# Shaping a minibinder against a winged helix-turn-helix protein

The target is a winged helix-turn-helix domain-containing protein from Nocardioides, and the sequence used may be a single domain of it.

Target sequence: MHEVQGIRVDPVDRRVWVDGDEVAFSRKEFDLLHALIARAGQVVSREELMRDVWNTTFWTSSKTIDVHLGWIRRKLNDDSRRPHLITTLRGRGLRFETEAPVRAS

Starting minibinder, 72 residues: EPIPPAKLTLEEYVEILKELRKKFGKKYPISEEDFKIIYFLMVQDIKEDPEEYTYDTIRSMFEEYLIVFAKQ

The predicted pose of the binder on its target:
Amino acid sequence: MHEVQGIRVDPVDRRVWVDGDEVAFSRKEFDLLHALIARAGQVVSREELMRDVWNTTFWTSSKTIDVHLGWIRRKLNDDSRRPHLITTLRGRGLRFETEAPVRAS
Amino acid sequence: EPIPPAKLTLEEYVEILKELRKKFGKKYPISEEDFKIIYFLMVQDIKEDPEEYTYDTIRSMFEEYLIVFAKQ
Repeated sequence: MHEVQGIRVDPVDRRVWVDGDEVAFSRKEFDLLHALIARAGQVVSREELMRDVWNTTFWTSSKTIDVHLGWIRRKLNDDSRRPHLITTLRGRGLRFETEAPVRAS
Repeated sequence: EPIPPAKLTLEEYVEILKELRKKFGKKYPISEEDFKIIYFLMVQDIKEDPEEYTYDTIRSMFEEYLIVFAKQ
């Protein structure tokens, strides 16, 4: 069980809650979210994500990560209300941020 | 006609993607090379959970790939 900034992920039952409301994730969406939140605060490289989520060490493009991240952000409200839950670090990878920001209202 | 959610043939899948490319092509132009890449990435995802993909989810998935690939 991982819980960071109101996002809760149960890797055994493959269930996700966003601020207490259960939200359905596809298999790839879940695997990507899980790979990031399980290592919250750490940078996870695109190579690691392709290996761990897409089960490949060779690929022509890692843009599938960006596609699935876009769907994840919408389901997590990251791009409208929590813009810094998942950070893209250019040239390094992705990071699920560990700190709960103080929300301005 | 709804497309069965499981076990599309390769030819059916290709025809769906060609049709979607025509519908979205002016809005999100992509190269033939990028289309082939999108095709391979989507096939990998669909093969892992074929019963979770309907025509509507495939359409939504393809449109998102077009958006990402158009933003080079």

The site is mostly helical. On the target it includes basic residues (Arg27, Lys28, Lys63, Arg74), nonpolar ones (Met50, Trp54, Val67, Trp71), polar Thr64 and His68, and the loop residues Ser26 and Trp59.

All structures and binding effects described here are computed, not measured. Each round mutates the baseline, the best design so far, and is judged against it. Mutated residues always belong to the binder.

## Binder helices 2 and 3 along the target's Lys63 to Arg74

The first round is Phe69→Ile, in helix 3, where the phenylalanine rests against target Lys63. Predicted binding is weaker. The complex has no reliable modelled arrangement, so the new contacts are unknown, but a flat ring may cover the lysine's long side chain better than a branched group does.

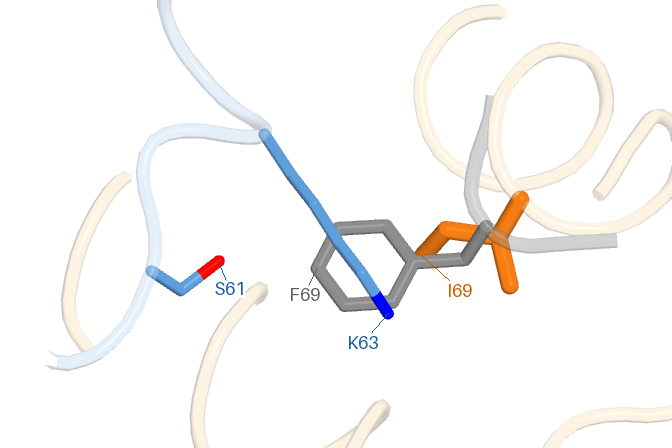
Phe69→Ile near target Ser61 and Lys63, with the old side chain gray, the new one orange and target residues blue. The close-ups each come from a single predicted structure, whose polar contacts are dashed; the text counts only contacts that most of the models share.

Glu64→Gly removes a helix 3 side chain that lies against target Val67 and Trp71 and forms a salt bridge with Arg74. Predicted binding is about the same, and the baseline stays. Glycine only grazes Val67, which suggests that the glutamate's contacts bring little net benefit.

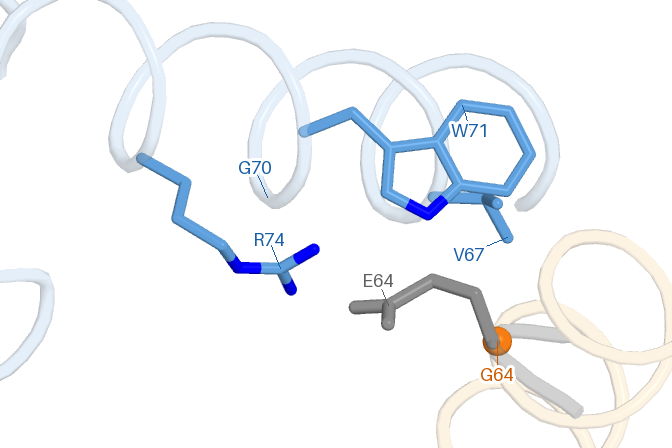
Glu64→Gly with target Val67, Trp71 and Arg74.

In helix 2, Leu41→Phe replaces a residue that touches target Thr64. The modelled interaction gets stronger, and this becomes the baseline. The ring keeps Thr64 and also reaches Met50 and Trp54, probably filling a hydrophobic space that leucine leaves open. Elsewhere, binder Asp49 gains a hydrogen bond to the backbone of target Arg27.

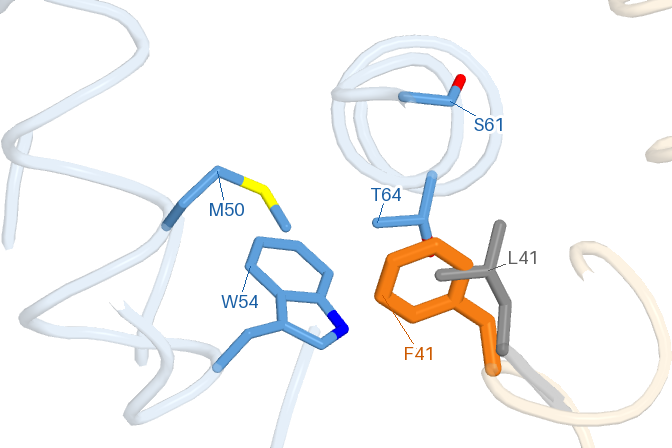
Leu41→Phe among target Met50, Trp54 and Thr64.

Val68→Ala trims a helix 3 residue that sits against target Lys63 and Val67. Predicted binding holds level, so valine stays. Alanine gives up the packing but makes a backbone hydrogen bond to Lys63, which may compensate.

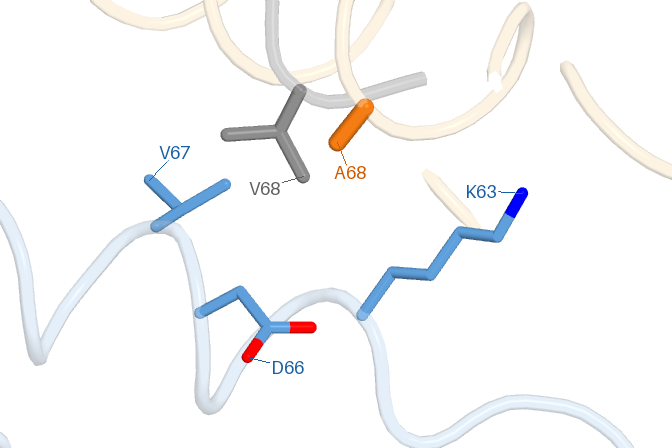
Val68→Ala beside target Lys63 and Val67.

Phe69→Glu puts an acid in place of the ring, which now touches target Ser61 as well as Lys63. This design comes out behind in the prediction, with no dependable placement on the target. Glutamate could in principle pair with lysine, but this round and the isoleucine round both point to a preference for the ring.

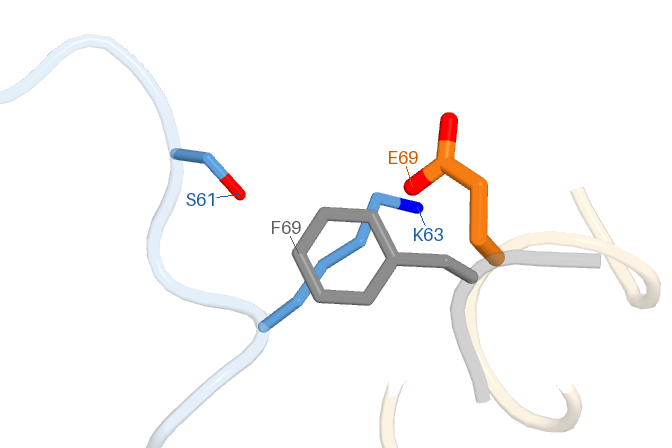
Phe69→Glu next to target Ser61 and Lys63.

Glu64→Tyr + Val68→Arg changes the glutamate contacting target Val67, Trp71 and Arg74, and the valine contacting Lys63 and Val67. The pair is predicted to weaken binding, and how it would dock is uncertain. Added bulk, or a positive charge near Lys63, could be responsible, but the two mutations cannot be separated.

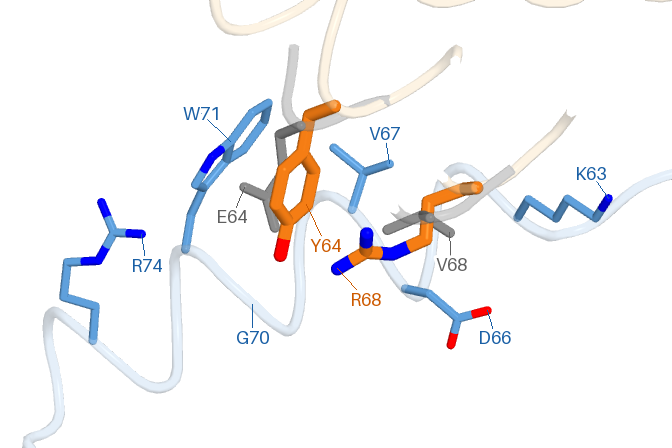
Glu64→Tyr + Val68→Arg with target Lys63, Val67, Trp71 and Arg74.

## Around the target's Trp71, Arg27 and Lys28

Met61→Ala shortens a helix 3 residue that leans on target Trp71. The design is predicted to bind more tightly and takes over as the baseline. Alanine still touches Trp71, so the list of partners does not explain the gain. A methyl group may simply fit beside the indole ring more easily than a long, flexible chain.

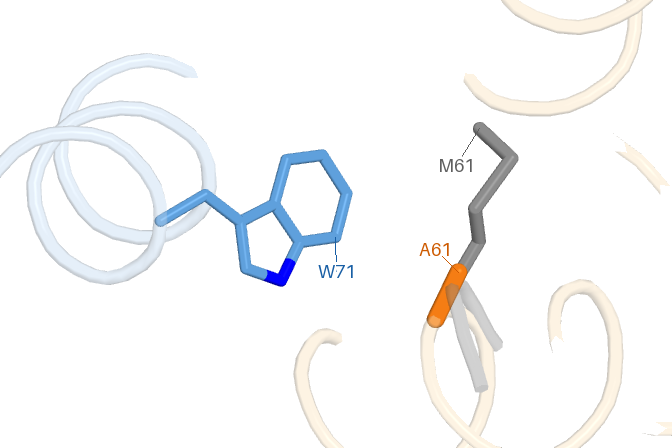
Met61→Ala against target Trp71.

Next comes Glu48→Asp + Glu64→Ala. Glu48, in helix 2, forms a salt bridge with target Lys28, while Glu64 at this stage touches Val67 and Trp71 without bridging to Arg74. Predicted binding is stronger, and both mutations are kept. Asp48 retains the bridge and adds contact with Arg27, and Ala64 stays against Trp71. Shorter side chains may allow a closer fit, though neither can take the credit alone.

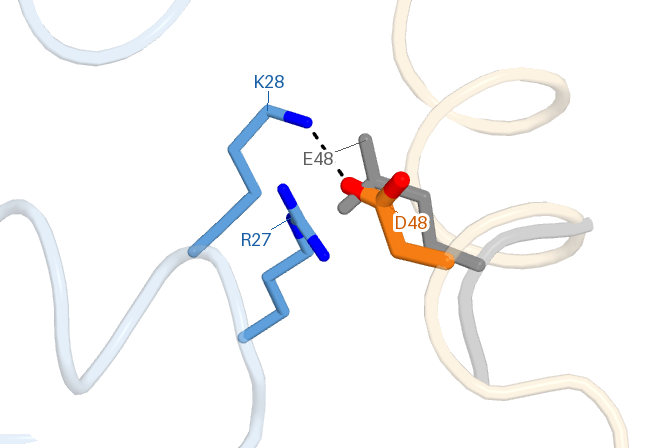
Glu48→Asp with target Arg27 and Lys28.

Asp48→Tyr + Val68→His replaces the acid at target Arg27 and Lys28, and the valine at Lys63 and Val67. The modelled interaction gets much weaker. Tyr48 touches both basic residues but cannot form a salt bridge, while His68 keeps Val67 and trades Lys63 for Asp66. The lost charge pair, the larger residue at 68, or both could account for the drop.

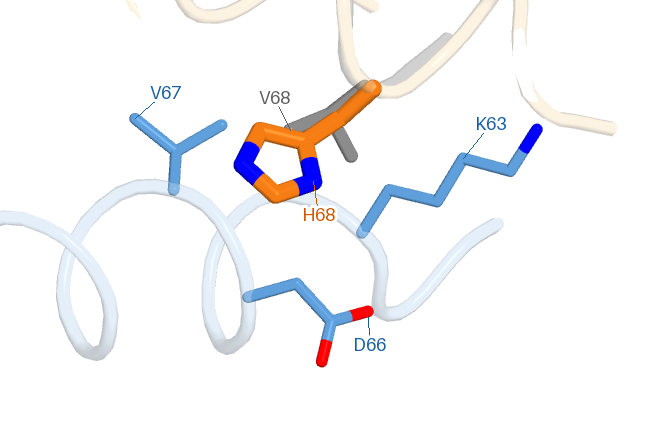
Val68→His near target Lys63, Asp66 and Val67.

Asp49→Lys + Ala61→Leu alters both ends of this region. Asp49, in a binder loop, touches target Ser26 and Arg27 and hydrogen bonds to the Arg27 backbone, while Ala61 meets Trp71. This design comes out far behind in the prediction. Lys49 finds no lasting partner, and Leu61 only brushes Val67 and Trp71. Binder Ile37 loses target Ser61, although Asp48 gains a salt bridge with Arg27. Charge repulsion at 49 and renewed bulk at 61 are both plausible causes.

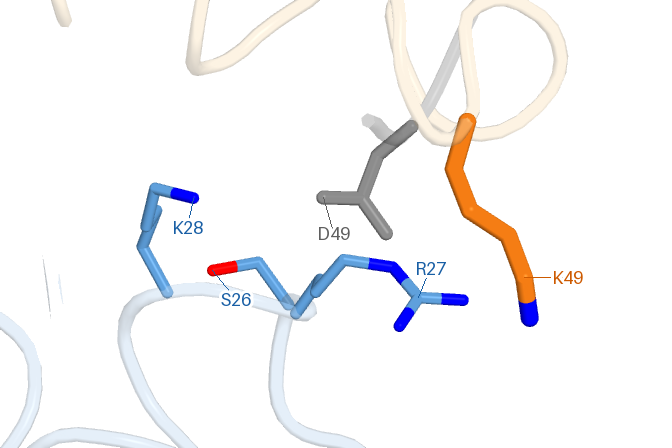
Asp49→Lys beside target Ser26, Arg27 and Lys28.

Ile37→Glu + Ala64→Asp introduces acids at a helix 2 position touching target Ser61 and at the helix 3 position touching Trp71. The combination is predicted to strengthen binding and becomes the baseline. Asp64 lies against Trp71, hydrogen bonds to it and forms a salt bridge with Arg74, whereas Glu37 just skims Trp59. Binder Phe40 also gains contact with Trp59, and Tyr65 with Trp71. The short acid at 64 looks well matched to its neighbours, but its effect is not isolated.

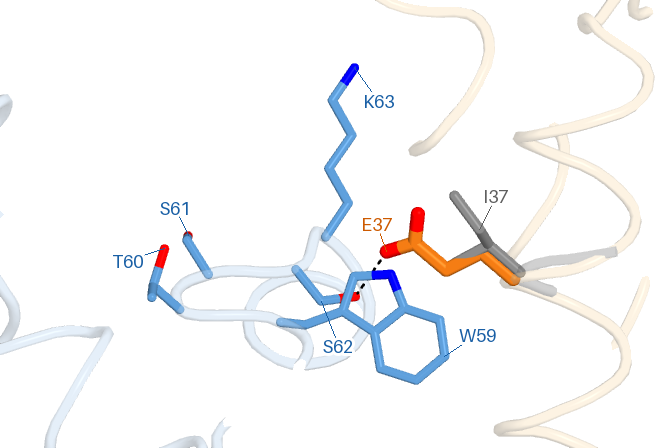
Ile37→Glu near the target stretch from Trp59 to Lys63.

## The target's Val67 surface and flanking loops

Val68→Ala is tried on this baseline, where the valine still rests on target Lys63 and Val67. This time the design is predicted to bind more weakly. Alanine hardly reaches either residue, the backbone hydrogen bond seen earlier is absent, and binder Tyr65 loses Trp71. A mutation's effect can evidently depend on its background, here perhaps because nothing makes up for the lost packing.

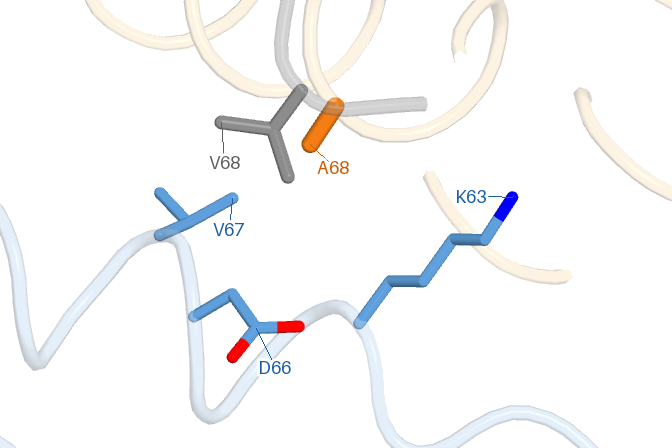
Val68→Ala with target Lys63, Asp66 and Val67.

Glu37→Met + Ser60→Lys changes the glutamate that skims target Trp59 and a helix 3 serine with no persistent target contact. The prediction is essentially unchanged, and neither mutation is kept. Met37 settles against Trp59 while binder Phe40 loses it, so one contact may merely replace another. Lys60 remains out of regular contact.

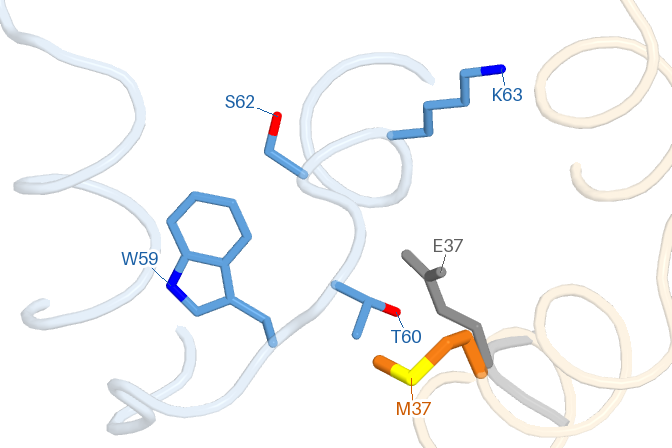
Glu37→Met near target Trp59 and Thr60.

Thr9→Ser + Tyr65→Phe pairs a loop residue that does not engage the target with a helix 3 tyrosine that covers target Thr64, Val67 and Trp71 and hydrogen bonds to Thr64. Predicted binding is comparable, so the baseline stands. Ser9 stays uninvolved, and Phe65 keeps the packing without the hydrogen bond, suggesting that the ring matters more than its hydroxyl.

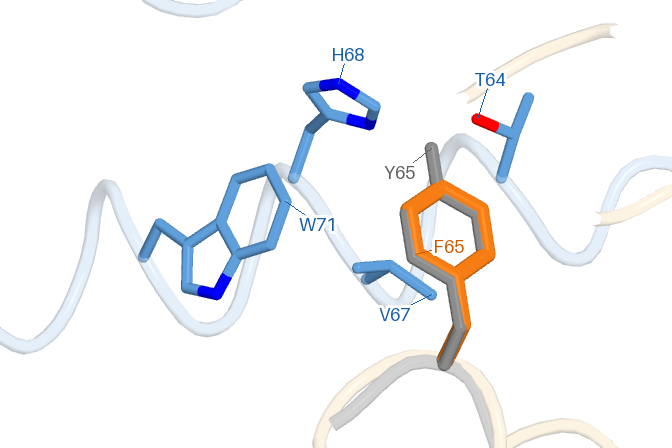
Tyr65→Phe over target Thr64, Val67 and Trp71.

Asp49→Trp replaces the loop acid that touches target Ser26 and hydrogen bonds to the Arg27 backbone. Predicted binding is weaker. Tryptophan spreads across Ala24, Phe25 and Ser26, but the hydrogen bond is gone, as it was with lysine. A small acid probably suits this basic edge better than a broad contact does.

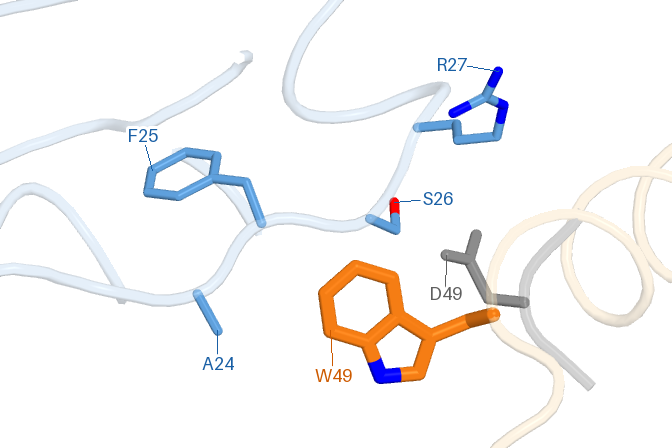
Asp49→Trp along target Ala24, Phe25, Ser26 and Arg27.

Gln44→Val + Tyr65→Ser changes a helix 2 residue that lightly touches target Lys28 and Trp54, along with the tyrosine spanning Thr64, Val67 and Trp71. The modelled interaction gets weaker. Val44 only grazes Lys28, and Ser65 keeps just Val67. Other contacts rearrange too: binder Phe41 leaves Met50 and Trp54 for Val67, Val68 loses Lys63, Asp34 bridges to Lys63, and Glu37 hydrogen bonds to Thr64. Losing the ring at 65 may let the binder shift, though Val44 could contribute.

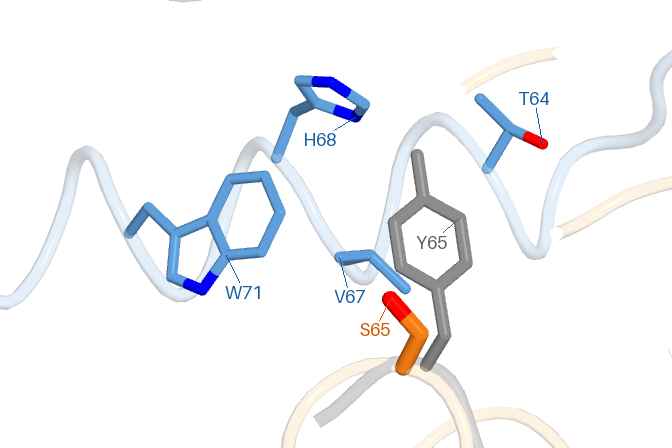
Tyr65→Ser with target Thr64, Val67 and Trp71.

## The resulting interface

The best design overall carries Ile37→Glu + Leu41→Phe + Glu48→Asp + Met61→Ala + Glu64→Asp. It is predicted to bind far more tightly than the starting design, and its interface is modelled with confidence.

Final sequence: EPIPPAKLTLEEYVEILKELRKKFGKKYPISEEDFKEIYFFMVQDIKDDPEEYTYDTIRSAFEDYLIVFAKQ

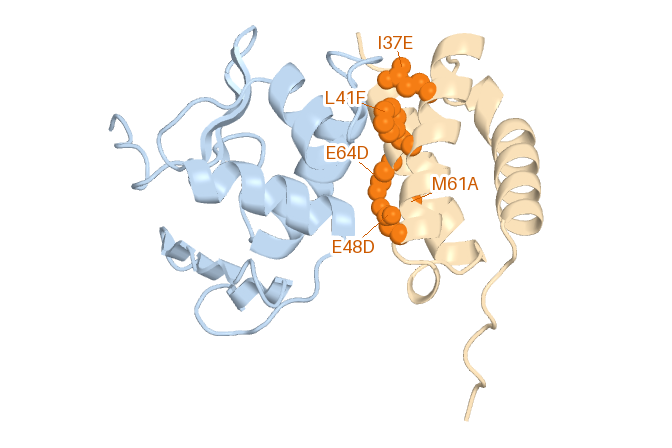
The final complex, with the target pale blue, the binder pale orange and side chains that differ from the start as orange spheres.

The predictions favor an aromatic core on the binder: Phe41 against target Met50, Trp54 and Thr64, tyrosine or phenylalanine at 65 across Thr64, Val67 and Trp71, and Phe69 against Lys63. Beside these rings, they favor compact residues, with Ala61 at target Trp71 and Val68 at Lys63 and Val67.

Around that core, the favored design places short acids: Asp48 at target Lys28, Asp49 at the Arg27 backbone, and Asp64 at Trp71 and Arg74. Support for 48 and 64 comes from paired mutations. Binder Asp45 hydrogen bonds to target His68 and Phe40 touches Trp59, but neither is varied, while position 37 appears tolerant.

The predictions argue against replacing Phe69 with isoleucine or glutamate, putting tryptophan at 49, or shrinking Val68 in the final design. With less certainty, because the mutations come in pairs, they also disfavor bulk at 61, 64 or 68, losing the ring at 65 or the acid at 48, and placing positive charge next to the target's basic residues.